# Side-chain changes in a minibinder against ribosomal protein uL22

The target was the bacterial large ribosomal subunit protein uL22.

Target sequence: MKAHLRGIRMSPKKANIVAGLVRGMNAEKALDVLRFTANKPAQVLLKVLKSAVANAEHNDGKNRSNLVIESLIINKGPVYKRYLPSTRGRALPLRKPTTHITIELAETK

Starting binder sequence: SRIRRAVRRLIREAAREMAGQSPAQREIGRRLLASDDVDELKALLYRLFNVIVAEVDEPDFDEEATARIVRKTGQILTGLFELQ

The predicted pose of the binder on its target:
Amino acid sequence: MKAHLRGIRMSPKKANIVAGLVRGMNAEKALDVLRFTANKPAQVLLKVLKSAVANAEHNDGKNRSNLVIESLIINKGPVYKRYLPSTRGRALPLRKPTTHITIELAETK
Amino acid sequence: SRIRRAVRRLIREAAREMAGQSPAQREIGRRLLASDDVDELKALLYRLFNVIVAEVDEPDFDEEATARIVRKTGQILTGLFELQ
């Protein structure tokens, strides 16, 4: 019972802080926590968690109230280089980190 | 209530760790210790979380202590949901 999202433009370090909040949590409680935390990594994780819950319900016929986050993995993705146009001097180099997210749910015993 | 006592214990433990992290975390810890309102406690924990995310790039960011604080925050929130 999985969902994933790859190549999200956000810091893996910040994403992993948000992930640590909900690791091992009941899936419905985790949805509530992520909805109320109100930052970009939480909004992204909410989307991935919603997908994992929907997959468990649709593909495996599971009751969402019985699901727990068994695995939440944050991996670094590619780092994109960008340059800001500037009329004051040379273009400023920017590095844009990306993040891969994988959530796996399990049934509670 | 057993759940209420467990939540208060976790708050005391988390506030102790938070006091060593930053002025912002120390202040939130103080407010957590002073409140018994479930909605206020939840709001303070969500604010703590945003403070931690803002501090993550600081050179003295303590990853191990932060992991302990974040884990306790999740346990506290779970307990607060049970009180409602």

All structures and effects on binding described here were computed, not measured.

## Variant 1: E63D

E63D, in binder helix 4, left predicted binding about the same. Glu63 had only grazed the target's Lys13, whereas the shorter aspartate formed a salt bridge with it. Exposed charge pairs compete with water, which may explain the lack of benefit. The starting design remained the current lead.

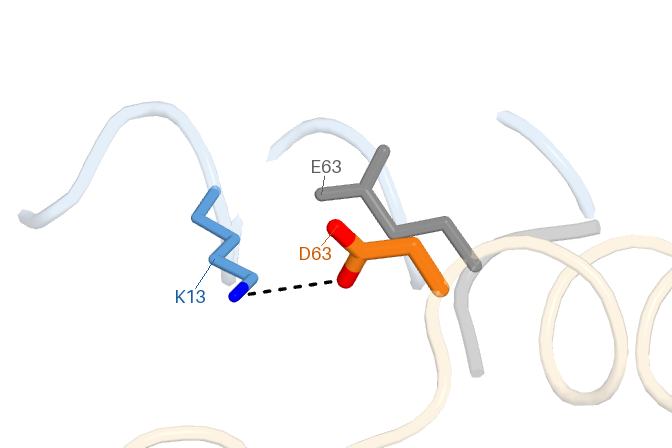
E63D beside target Lys13, with the old side chain in gray, the new one in orange and the target in blue. Dashes in these pictures mark polar contacts in a single prediction; a bond that most other predictions lack is treated as absent in the text.

## Variant 2: F49W

With F49W in helix 3, the modelled interface neither improved nor deteriorated, and the change was not kept. Phe49 had rested against the target's Ile17, Val18, Leu21 and Thr37, a largely nonpolar patch. Tryptophan kept Leu21 and Thr37 but exchanged the others for Val33. Elsewhere, binder Glu82 gained a salt bridge to target Lys29, while binder Phe61 and Thr73 lost packing, so the effects may have cancelled.

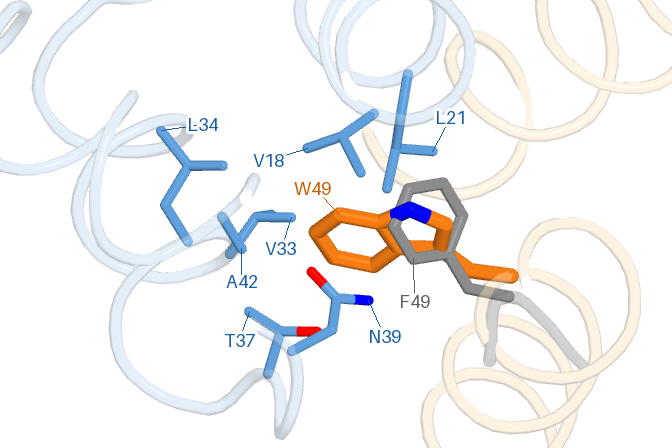
F49W among target Val18, Leu21, Val33, Thr37 and their neighbours.

## Variant 3: F49Y

F49Y was predicted to impair binding and was dropped. Tyrosine retained target Ile17 and Leu21 but lost Val18 and Thr37, and the binder's Val70 and Thr73 came away from Leu21. Since the larger tryptophan had been tolerated, the likelier problem was the placement of a polar hydroxyl in this patch, rather than size alone.

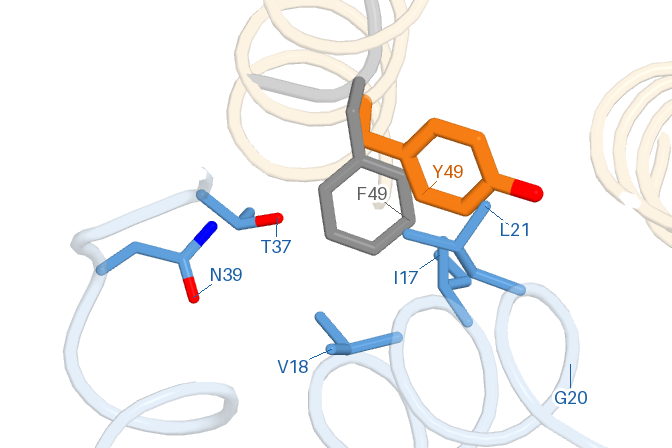
F49Y with nearby target residues, including Ile17, Val18, Leu21 and Thr37.

## Variant 4: G74M

G74M, in helix 4, made no appreciable difference to predicted binding, so glycine stayed. Gly74 had made only marginal contact with target Leu21 and Met25. Methionine supplied a side chain that settled against Leu21, but binder Phe49 lost its contact with target Thr37, perhaps offsetting the added packing.

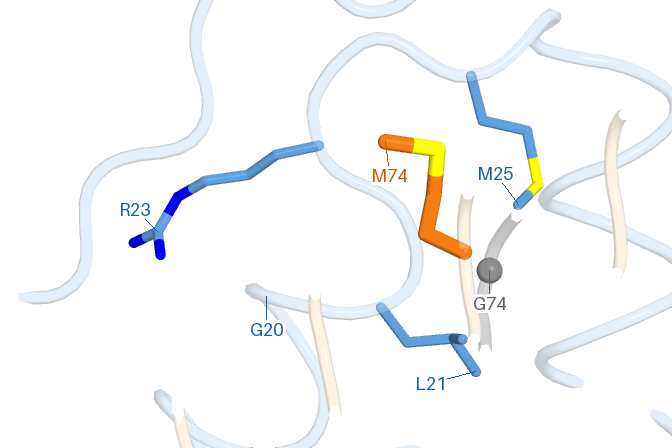
G74M facing target Gly20, Leu21, Arg23 and Met25.

## Variant 5: V56R, G74F and L77M

Together, V56R, G74F and L77M brought a large predicted loss and were discarded. In helix 3, Val56 had lain against target Lys13, Lys14 and Ile17, with a hydrogen bond from its backbone to Lys13. In helix 4, Gly74 and Leu77 had scarcely reached the target. The variant could not be placed reliably, so its contacts were unknown. Repulsion between arginine and the lysines was plausible, as was crowding by phenylalanine, but no single change could be blamed.

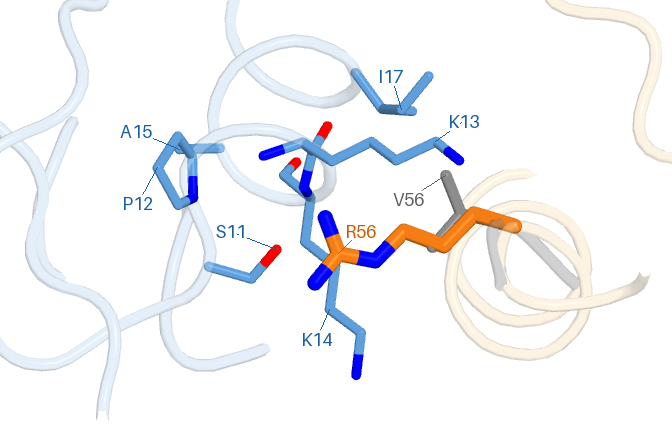
V56R near target Lys13, Lys14 and Ile17, with the variant superimposed on the current lead's pose.

## Variant 6: V53Q, V56K and V70S

The variant carrying V53Q, V56K and V70S was predicted to bind far more weakly, and the starting design stayed in place. Binder Val53, in helix 3, had touched target Lys14, and Val70, in helix 4, had covered target Gly20 and Leu21. No dependable binding arrangement emerged. Serine may have removed useful nonpolar packing while lysine put positive charge beside the target's lysines, though these effects were not separated.

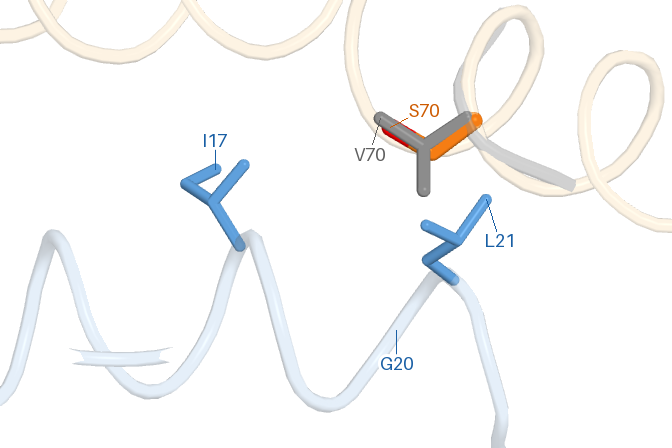
V70S near target Ile17, Gly20 and Leu21, with the variant overlaid on the current lead's pose.

## Variant 7: V56Q

Predicted binding held steady with V56Q, which was not adopted. Glutamine still lay against target Lys14 and Ile17 but gave up both the packing and the backbone hydrogen bond with Lys13. Binder Val53 also lost contact with target Lys14. The position apparently tolerated a neutral polar side chain, although the contacts did not explain why these losses cost so little.

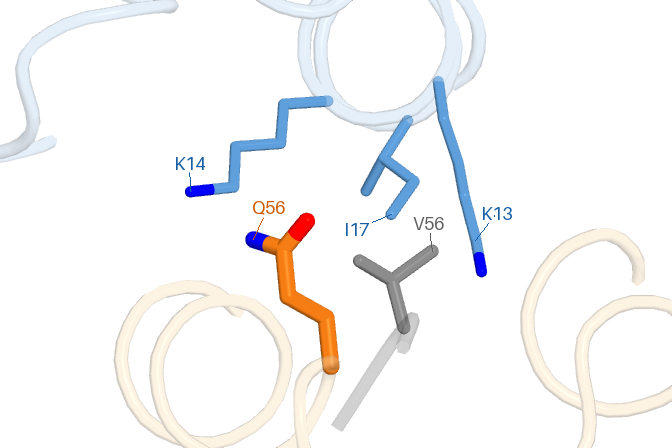
V56Q alongside target Lys13, Lys14 and Ile17.

## Variant 8: V70F

The modelled interface deteriorated with V70F, and valine was retained. The ring contacted target Ile17 and Leu21 instead of Gly20 and Leu21. Meanwhile, binder Phe49 lost target Ile17, Val18 and Thr37 and picked up Val33. A compact valine probably suited the surface over the target's glycine, whereas the bulky ring disturbed the packing of the neighbouring binder helix.

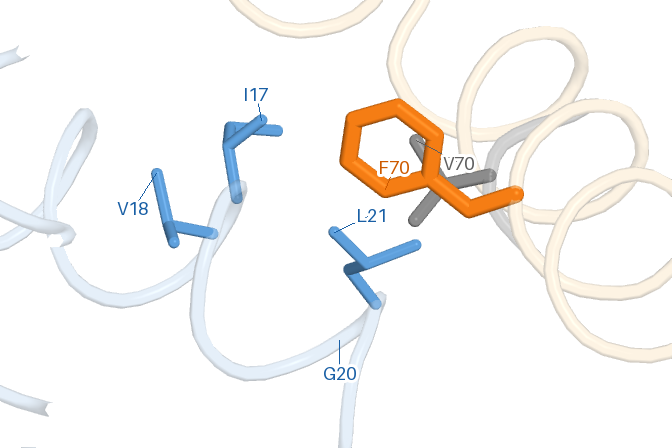
V70F opposite target Ile17, Val18, Gly20 and Leu21.

## Variant 9: E63R

E63R produced a predicted loss and was set aside. Glutamate had brushed target Lys13, but arginine made no lasting contact with the target. Because aspartate had been tolerated here, reversing the charge near a lysine seemed a likelier cause than losing so faint a contact.

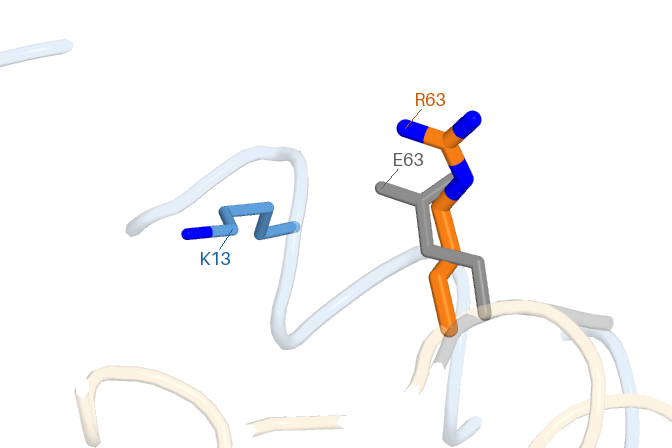
E63R shown with target Lys13.

## Variant 10: V56A

V56A was predicted to improve binding, and this variant became the current lead. Alanine preserved the backbone hydrogen bond to target Lys13 and the packing against Lys14, while shedding the packing against Lys13 and Ile17. Those contacts alone did not explain the gain. Alanine favors helices more than the branched valine does, and its small size may have eased the backbone's approach to the target.

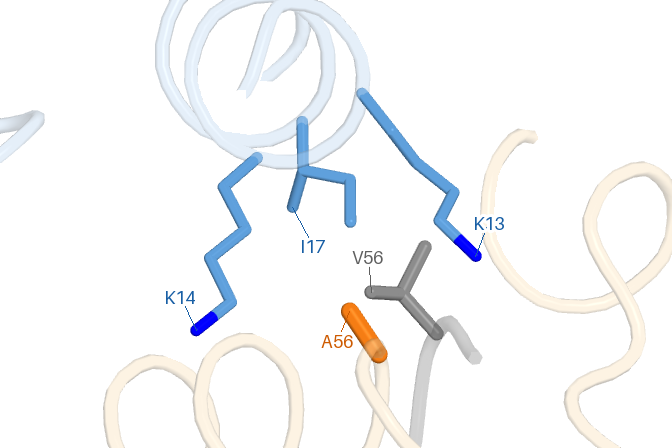
V56A next to target Lys13, Lys14 and Ile17.

## Variant 11: I52F, A56D and F81E

Combining I52F, A56D and F81E was predicted to impair binding severely, and none was kept. In the current lead, Ile52 of helix 3 had only skimmed target Ile17, Ala56 had sat against target Lys14, and Phe81 of helix 4 had covered target Lys29 and Val33. The variant's placement was too uncertain to assign new contacts. Added bulk at 52 or the cost of burying charge at 56 or 81 could have contributed, even with target lysines nearby.

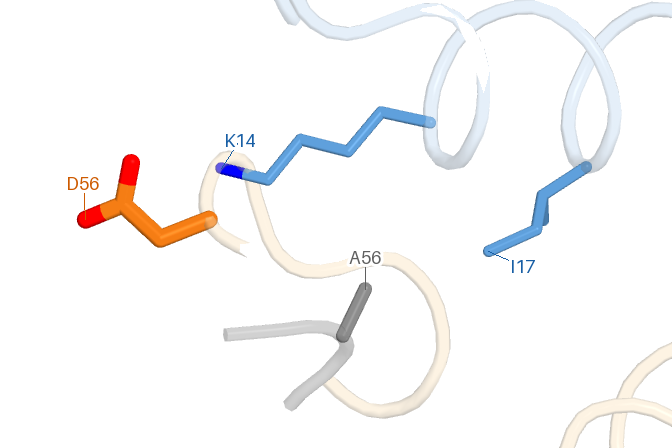
A56D near target Lys14 and Ile17, with the variant superimposed on the current lead's pose.

## Variant 12: F49Y

Made this time with Ala56 present, F49Y caused a large predicted loss and was again dropped. Tyrosine once more held target Ile17 and Leu21 while losing Val18 and Thr37. Binder Asn50 gained a hydrogen bond to the backbone of target Thr37, and binder Ile52 gained packing against target Ile17, but these did not compensate. The repeat supported the inference that the hydroxyl suited this patch poorly.

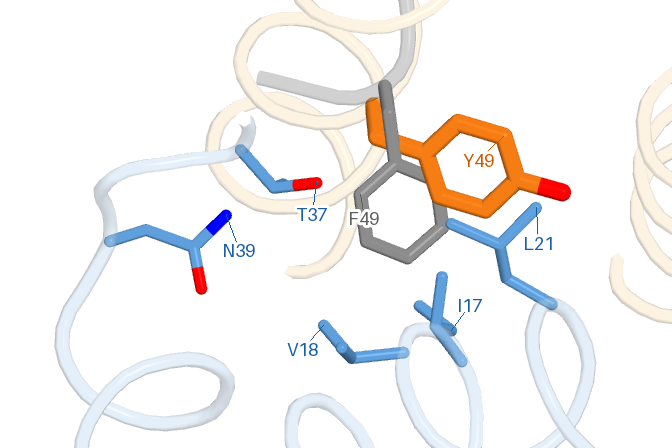
F49Y amid target Ile17, Val18, Leu21, Thr37 and Asn39.

## Variant 13: F81M

With F81M, the binder was predicted to bind more tightly, and the change joined V56A in the current lead. Methionine kept the contact with target Lys29 but not Val33, and the adjacent binder residue, Glu82, formed a salt bridge with Lys29. A flexible nonpolar chain may have fitted the lysine's hydrocarbon stem better than a rigid ring, leaving its charged tip free to pair.

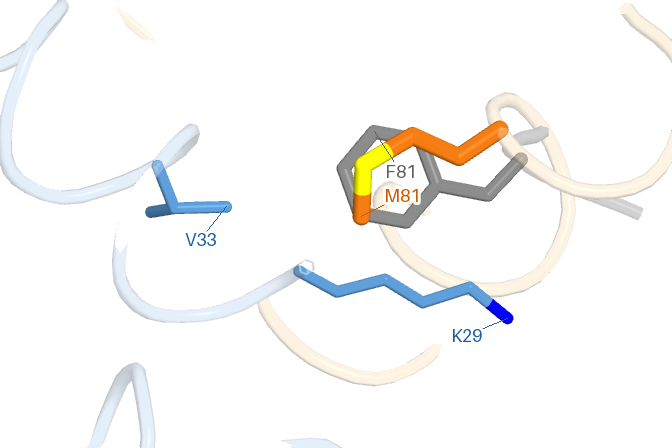
F81M beside target Lys29 and Val33.

## Variant 14: N50S

N50S, in helix 3, was essentially neutral for predicted binding, and asparagine stayed. Asn50 had formed a hydrogen bond with Asn39 in a target loop, whereas the shorter serine found no consistent partner. That bond probably contributed little overall, since water could satisfy the same groups.

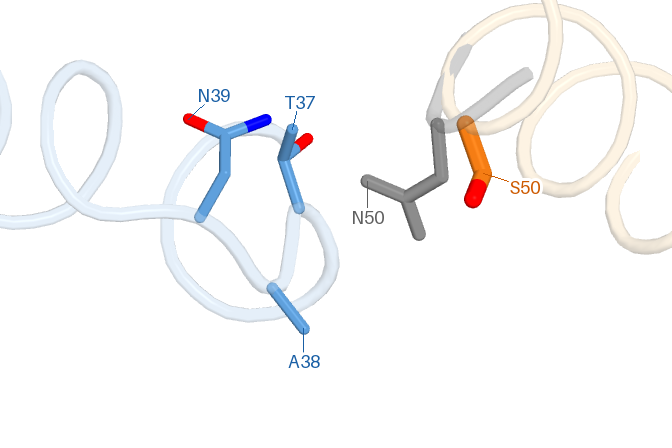
N50S across from target Thr37, Ala38 and Asn39.

## Variant 15: F49M, V53Q and E63D

The modelled interface improved with F49M, V53Q and E63D, and all three entered the current lead. Met49 kept phenylalanine's contacts with target Ile17, Leu21 and Thr37, though not Val18. Gln53 preserved valine's packing against target Lys14 and added a hydrogen bond to its backbone. Asp63 formed a salt bridge with target Lys13, against which glutamate had simply rested.

Elsewhere, binder Asn50 bonded to the backbone of target Thr37, and binder Ile52 and Met81 met target Ile17 and Val33, respectively. Flexible packing and added polar contacts may have seated both helices better. E63D alone had been neutral in the starting design, and the gain could not be assigned to any one change.

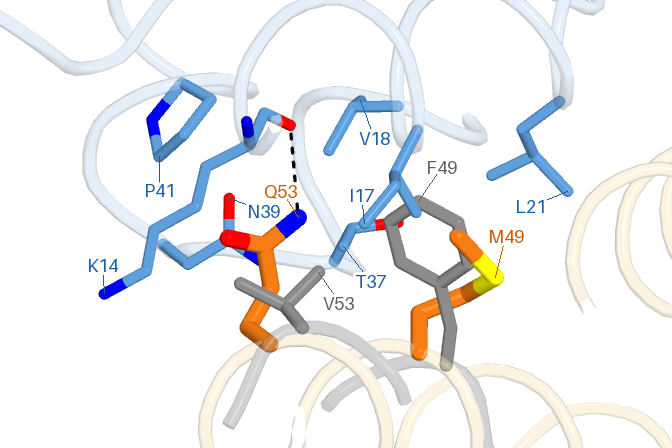
F49M and V53Q with surrounding target residues, including Lys14, Ile17, Val18, Leu21 and Thr37.

## Variant 16: Y46R

Y46R, in helix 3, left predicted binding roughly level and was not carried forward. Tyr46 had lain against target Val33, Phe36 and Thr37. Arginine lost Val33, kept the others and made a hydrogen bond to the backbone of Phe36. Binder Lys42 and Leu77 also reached Phe36, and binder Met49 traded target Ile17 for Val18. However, binder Asn50 lost its bond to target Thr37 and binder Met81 left target Lys29, so the rearrangement seemingly gave up as much as it gained.

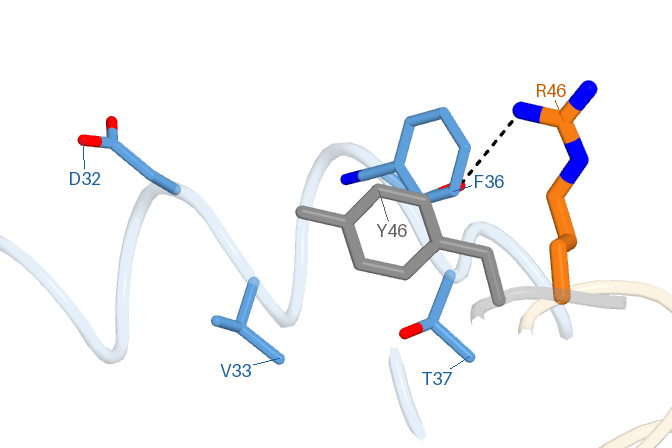
Y46R near target Asp32, Val33, Phe36 and Thr37.

## The final design and what the target wants

The best design overall was variant 15, which carried F49M, V53Q, V56A, E63D and F81M. It was predicted to bind far more tightly than the start, and its interface was modelled with confidence.

Final binder sequence: SRIRRAVRRLIREAAREMAGQSPAQREIGRRLLASDDVDELKALLYRLMNVIQAEADEPDFDDEATARIVRKTGQILTGLMELQ

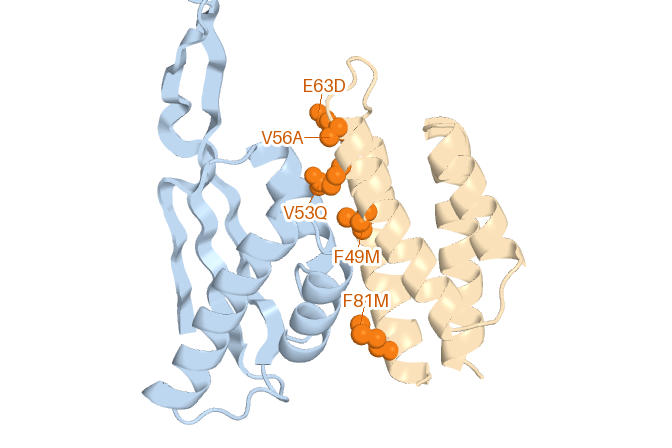
The whole final complex, with the target in pale blue, the binder in pale orange and side chains that differ from the start as orange spheres.

The predictions favored a nonpolar centre on binder helices 3 and 4. Met49, Ile52, Val70 and Thr73, helped by the loop residue Phe61, covered the target's surface around Ile17 and Leu21. Binder Tyr46, Leu77 and Met81 extended this surface over target Val33. Position 49 accepted phenylalanine, tryptophan or, alongside other changes, methionine. Valine was preferred to phenylalanine at 70, and methionine to phenylalanine at 81.

Around target Lys13 and Lys14, the predictions favored a small alanine at binder position 56. In the best design it was accompanied by a hydrogen-bonding Gln53 and by salt bridges from Asp57 and Asp63. Binder positions 46, 50 and 74 each tolerated the one substitution tried alone, without a predicted gain.

The changes to avoid, according to the predictions, were tyrosine at 49, a bulky ring at 70 and positive charge at 63. Charged residues at 56 also warranted caution, although they were tried only in combination with other changes.